Target, the coil containing protein from unclassified Caudoviricetes: MNHVDKYYWIIDHPKLTKGRGQAEIELTPHMVNPENEIIEGDITLNTAFRWWVEVTQTVLYEGEYIKAHDWDLDCGGETAEDAVETLYGTVLQKYGDY

Starting minibinder: MKLKVIKQSKSKINGEPFAIPDPKDNLIFIDVIGDTVIIKNEDGEVLPVKQSKENGIIIADFETDSGELIRLEINKKKGYVKPYRMEVEQ

Every structure here, and every verdict on whether a change strengthens, weakens or preserves binding, is computed rather than measured.

## Design 1

Q: What is the predicted binding outcome of F29->L in the binder?

A: Greatly impaired binding, so the starting design remains the incumbent. Binder F29 rests against target Y61 and I66, whereas the variant cannot be placed reliably. Leucine is also hydrophobic, but may cover this patch less well than an aromatic ring.

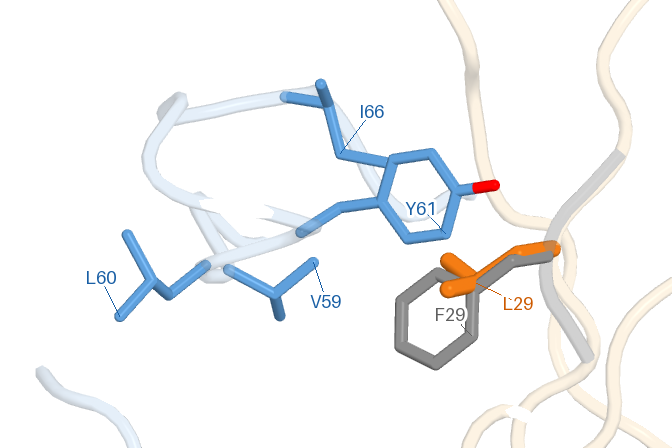
F29->L laid onto the incumbent's pose, with the old side chain gray, the new one orange, and target V59, L60, Y61 and I66 blue. Only one of the repeated predictions is pictured each time, with dashes for its possible hydrogen bonds; the text counts only contacts that most of the models share.

## Design 2

Q: Does predicted binding get worse or better with P83->Q?

A: Much worse, most likely. Binder P83 lies against target W71, and glutamine leaves no dependable pose. A polar amide may be a poor partner for the tryptophan ring.

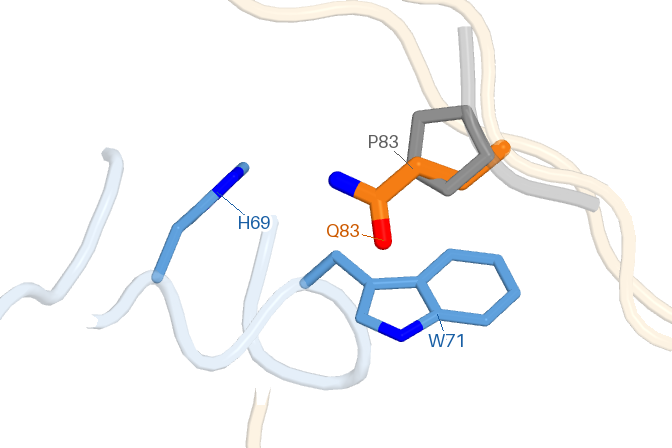
P83->Q beside target H69 and W71.

## Design 3

Q: Can K10->L + A19->V + I20->M be regarded as beneficial for engaging the target?

A: No, it is predicted to be highly detrimental. Binder A19 pairs its backbone with target K67 and H69 and touches target A68. Binder I20 meets target W71, while binder K10 only grazes the surface. The variant's placement is uncertain; altered side chains may disturb the strand pairing, but no single change can be blamed.

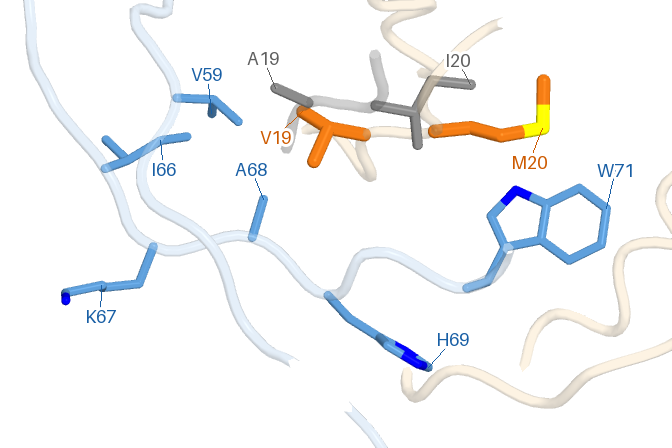
A19->V and I20->M near target K67, A68, H69 and W71.

## Design 4

Q: How would you characterise the predicted outcome of K7->H + S11->N + D25->I?

A: Severely impaired binding. In the incumbent, K7 contacts target W71 and D72, S11 hydrogen-bonds to target H69, and D25 has polar links to target K18 and Y95. The variant has no trustworthy pose, so which loss matters is unknown.

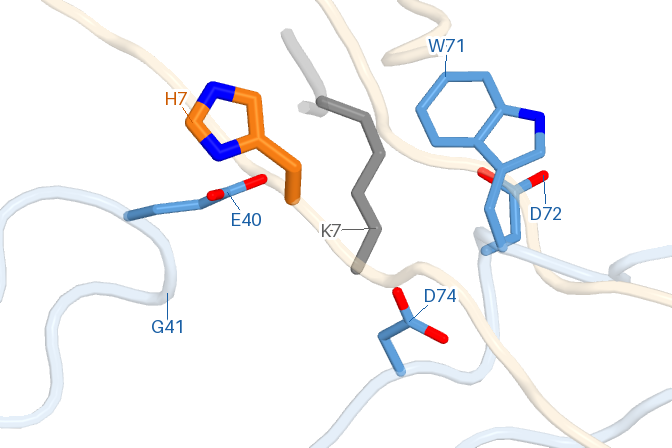
K7->H on the incumbent's pose, near target W71, D72 and D74.

## Design 5

Q: Is binding expected to get worse or better with P21->A?

A: Worse, most likely. Alanine keeps proline's contact with target D70 and adds backbone hydrogen bonds to target H69 and W71; unlike proline, it has a backbone NH to offer. However, the binder shifts and its A19 loses the backbone bond to target K67, which may outweigh the gain.

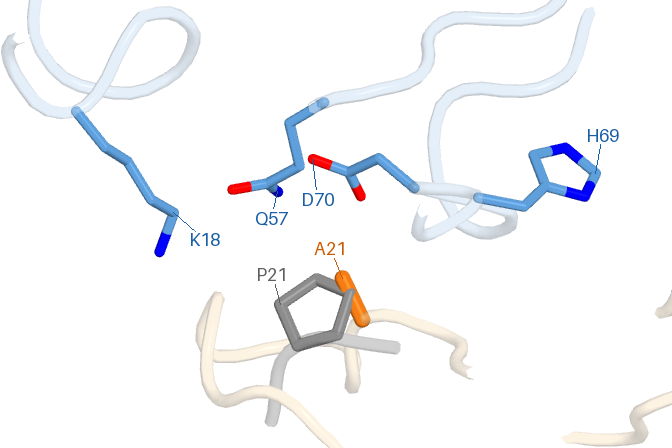
P21->A with target K18, Q57, H69 and D70.

## Design 6

Q: Can I20->V be considered beneficial?

A: No, it is computed to be strongly detrimental. Binder I20 leans on target W71, and with valine no convincing pose emerges. The shorter side chain may fall short of the ring.

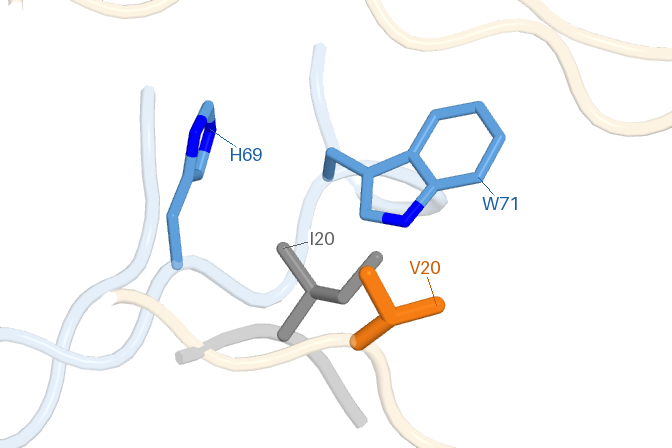
I20->V on the incumbent's pose, beside target H69 and W71.

## Design 7

Q: What is the modelled outcome of S9->R?

A: Impaired binding. Binder S9 touches target W71 and hydrogen-bonds to target D74. Arginine instead reaches target W52 and E54, forming a salt bridge with the latter. The binder moves and its R85 no longer lies against target W71, so the new bridge seems to cost more than it brings.

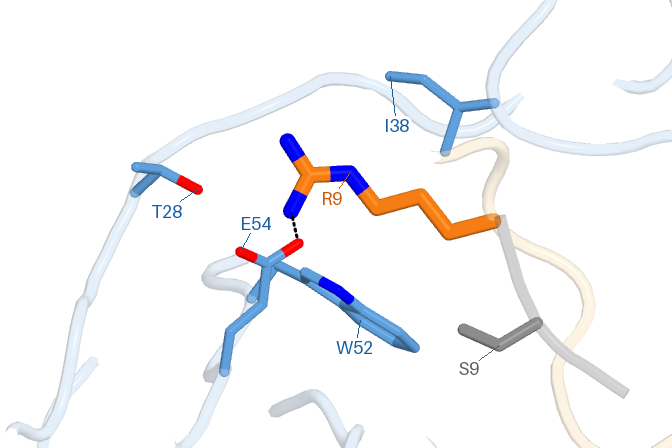
S9->R near target W52 and E54, with the incumbent laid onto the new pose.

## Design 8

Q: Does predicted binding get worse or better with D25->I + F29->V + K40->R?

A: Far worse, most likely. Binder D25 and K40 form salt bridges with target K18 and E62 respectively, and binder F29 covers target Y61 and I66. The variant's position is unresolved. Losing the ring may contribute, as in design 1, but the changes are not separated.

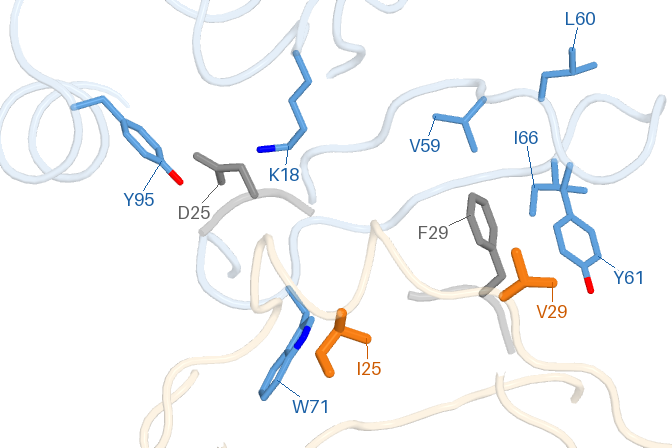
D25->I and F29->V on the incumbent's pose, with target K18, Y61, I66 and Y95.

## Design 9

Q: Can P83->N be regarded as beneficial?

A: No, it is predicted to be detrimental. Asparagine touches target W71 just as proline does, so the contacts alone do not explain the drop. Glutamine also fares badly here, suggesting that polar amides suit this spot poorly.

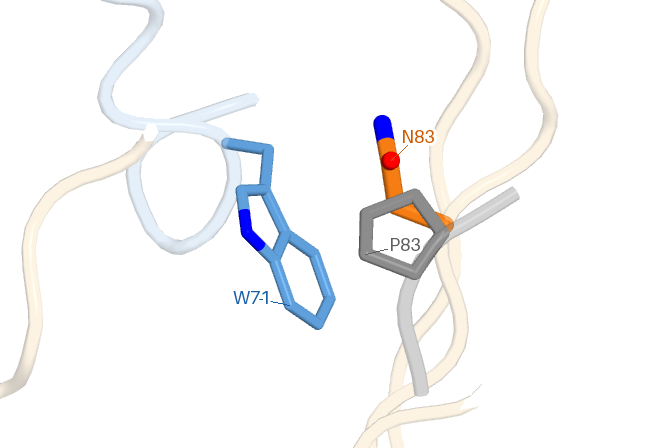
P83->N beside target W71.

## Design 10

Q: How would you characterise the computed outcome of K7->H + A19->W + F29->I?

A: Greatly impaired binding. The incumbent's K7 meets target W71 and D72, its A19 sits against target A68, and its F29 against target Y61 and I66. No reliable pose is found for the variant. Tryptophan may crowd the paired strands, though either other change could be responsible.

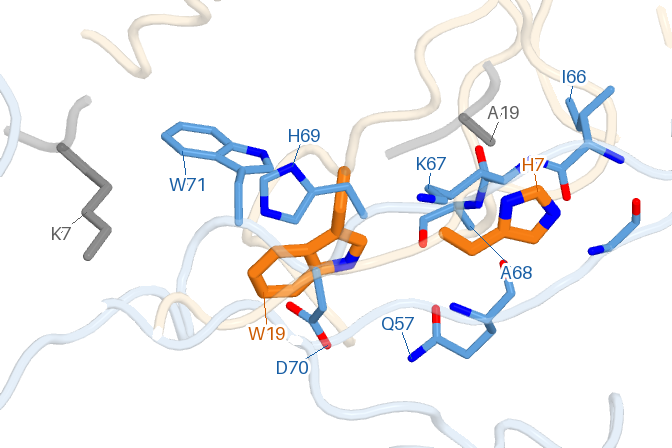
A19->W and K7->H on the incumbent's pose, with target K67, A68, H69 and W71.

## Design 11

Q: Is binding expected to get worse or better with P17->W?

A: Much worse, most likely. P17, in a binder loop, nestles against target Y61 and I66, and the variant cannot be positioned with confidence. Tryptophan may be too bulky, or the loop may need proline's rigidity.

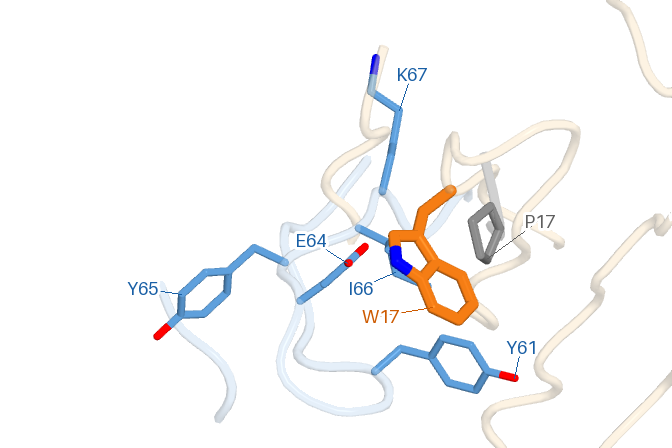
P17->W on the incumbent's pose, near target Y61 and I66.

## Design 12

Q: Can P23->K be regarded as beneficial for engaging the target?

A: Yes, it is predicted to be beneficial, and this design becomes the incumbent. Neither proline nor lysine at this binder loop position touches the target consistently, so direct contacts do not explain the gain. The pose shifts, perhaps because a freer loop lets the binder settle differently.

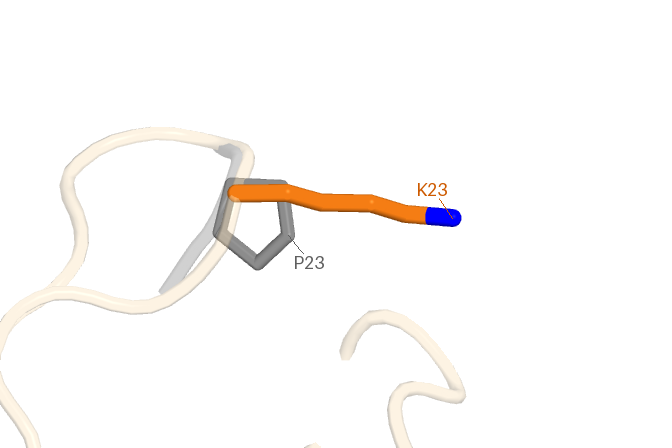
P23->K with the earlier binder laid onto the new pose and no target residue close enough to draw.

## Design 13

Q: What is the predicted outcome of P17->M + F29->N + P83->A?

A: Severely impaired binding. In the incumbent, P17 touches target Y61, F29 meets target Y61 and I66, and P83 meets target W71. The variant has no credible pose, plausibly because both hydrophobic patches are disturbed together.

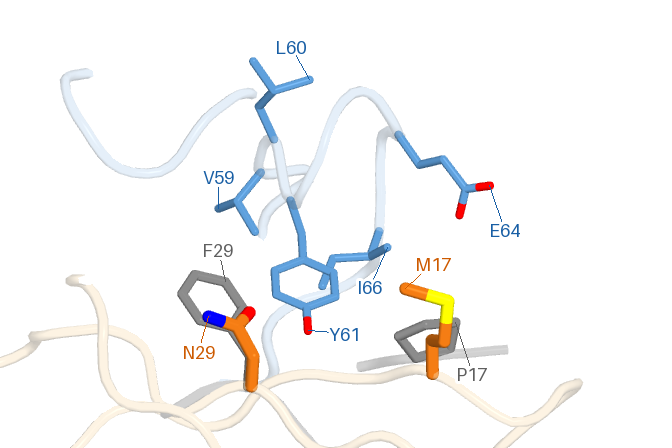
F29->N and P17->M on the incumbent's pose, with target V59, Y61 and I66.

## Design 14

Q: Does predicted binding get worse or better with P21->L + D25->G + P83->L?

A: Better, most likely, and all three join K23 in the new incumbent. Binder L21 keeps proline's contact with target D70, reaches target Q57 and A68, and makes backbone hydrogen bonds to target H69 and W71. Alanine makes those bonds too in design 5, so leucine's larger side chain may matter.

Binder D25 hydrogen-bonds to target Y95 but by now sits near the like charge of target D70. Glycine removes that charge and bonds through its backbone to target K18. Binder L83 stays against target W71, and in the shifted pose binder D22 gains a backbone hydrogen bond to target K94. No one change can take the credit.

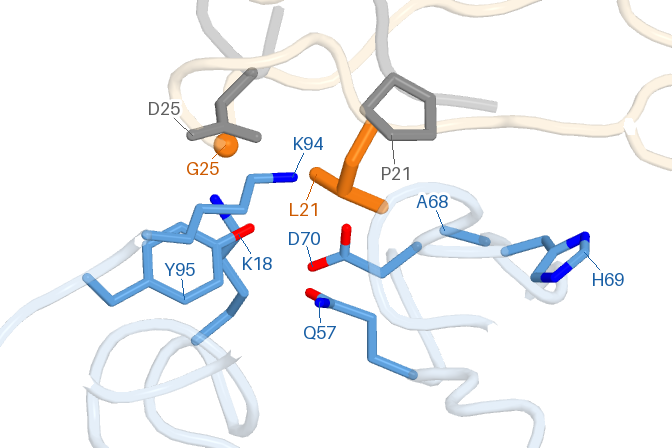
P21->L and D25->G with target K18, Q57, A68, H69, D70 and Y95.

## Design 15

Q: Can S9->K be considered beneficial?

A: No, it is modelled as highly detrimental. Lysine gives up serine's contacts with target W71 and D74 and finds no lasting partner. The binder shifts: its L21 and L27 gain hydrophobic contacts, but its K7 leaves target W71 and D72, and its S11 loses the bond to target H69. As with arginine, a long cationic side chain seems to displace this strand.

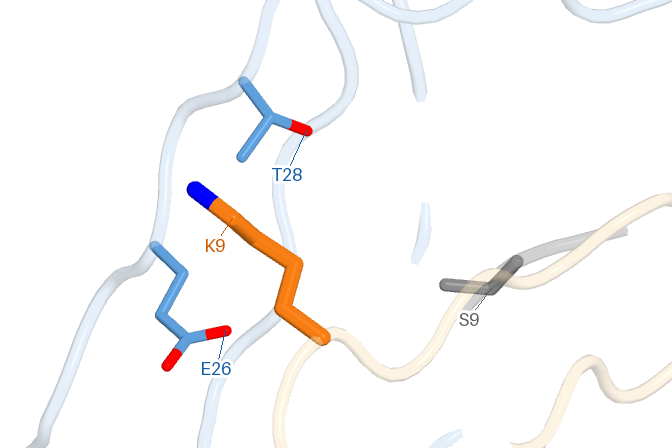
S9->K near target E26 and T28, with the incumbent laid onto the new pose.

## Design 16

Q: How would you characterise the predicted outcome of D31->E?

A: Essentially unchanged binding, so the incumbent stays. Binder D31 has no consistent partner. The longer glutamate touches and hydrogen-bonds to target Y61, and binder K40 also gains a bond to that tyrosine. However, the new carboxylate approaches target E62, and repulsion may cancel the benefit.

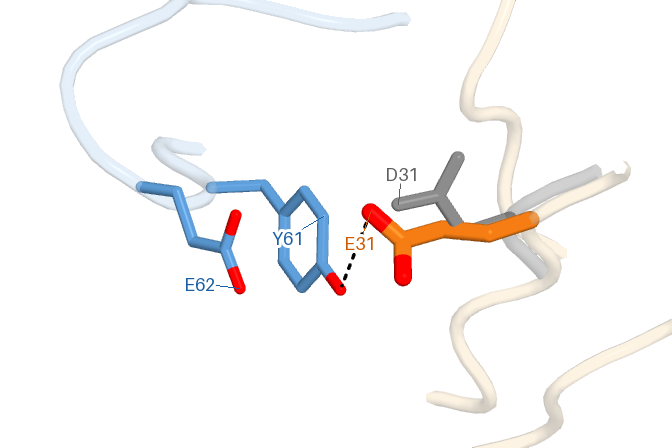
D31->E beside target Y61 and E62.

## Design 17

Q: Is binding expected to get worse or better with L27->Y?

A: Better, most likely, and the change is carried into the incumbent. Binder L27 touches target V59. Tyrosine keeps that contact, extends to target Q57 and A68, and hydrogen-bonds to the glutamine. Binder I20 and F29 also gain contacts with target W71 and V59 respectively. A ring with a polar tip appears to suit this partly polar surface.

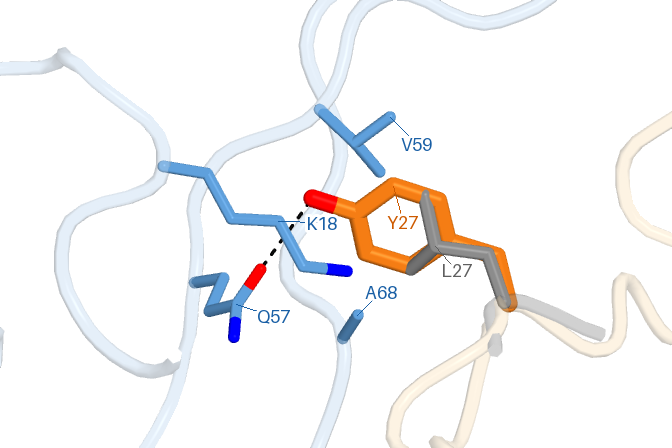
L27->Y with target K18, Q57, V59 and A68.

## Design 18

Q: Can K78->T be regarded as beneficial?

A: No, it is predicted to be inconsequential and is not kept. K78, in a binder loop, only brushes target E40, and threonine makes no persistent contact. Binder S11 loses some packing against target H69, apparently at little cost.

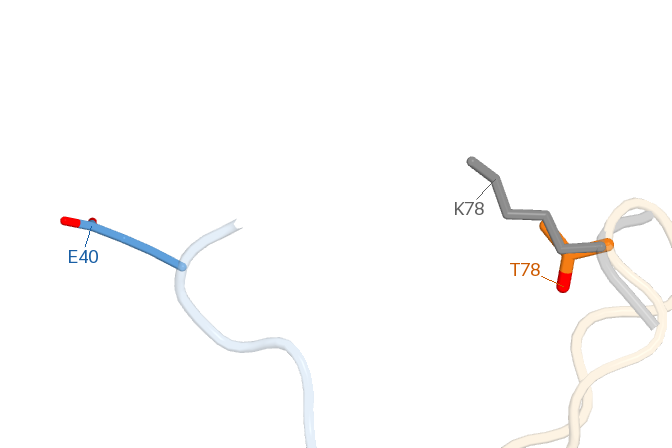
K78->T near target E40.

## What the target wants

The best overall is design 17, which carries P21->L + P23->K + D25->G + L27->Y + P83->L. It is predicted to bind far better than the start, with a confidently modelled interface.

Final binder: MKLKVIKQSKSKINGEPFAILDKKGNYIFIDVIGDTVIIKNEDGEVLPVKQSKENGIIIADFETDSGELIRLEINKKKGYVKLYRMEVEQ

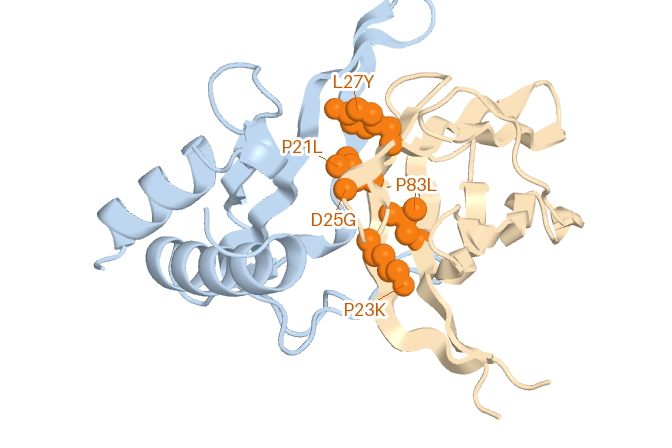
The whole final complex, with the target pale blue, the binder pale orange, and side chains that differ from the start as orange spheres.

The predictions favor a binder strand whose A19 and L21 pair with the backbone of target H69, flanked by hydrophobic contacts. Target W71 is best served by binder I20, a nonpolar residue such as leucine at 83, and the long side chains of binder K7 and R85. The target's V59, Y61 and I66 patch favors binder P17 and an aromatic F29, with binder Y27 extending the contact to target Q57.

Around these, the predictions favor small polar binder residues at 9 and 11, bonding to target D74 and H69. The best design also has salt bridges from binder K40, K82 and R85 to target E62, D42 and D72 respectively. Lysine is preferred to proline at binder 23, while glycine at 25 and the leucines at 21 and 83 are supported only as a set.

In the binder, the predictions argue against long cationic residues at 9, tryptophan at 17, alanine at 21, smaller side chains at 20 or 29, and amides at 83. They also suggest that a new hydrogen bond or salt bridge is worth little if it displaces existing contacts or brings like charges together.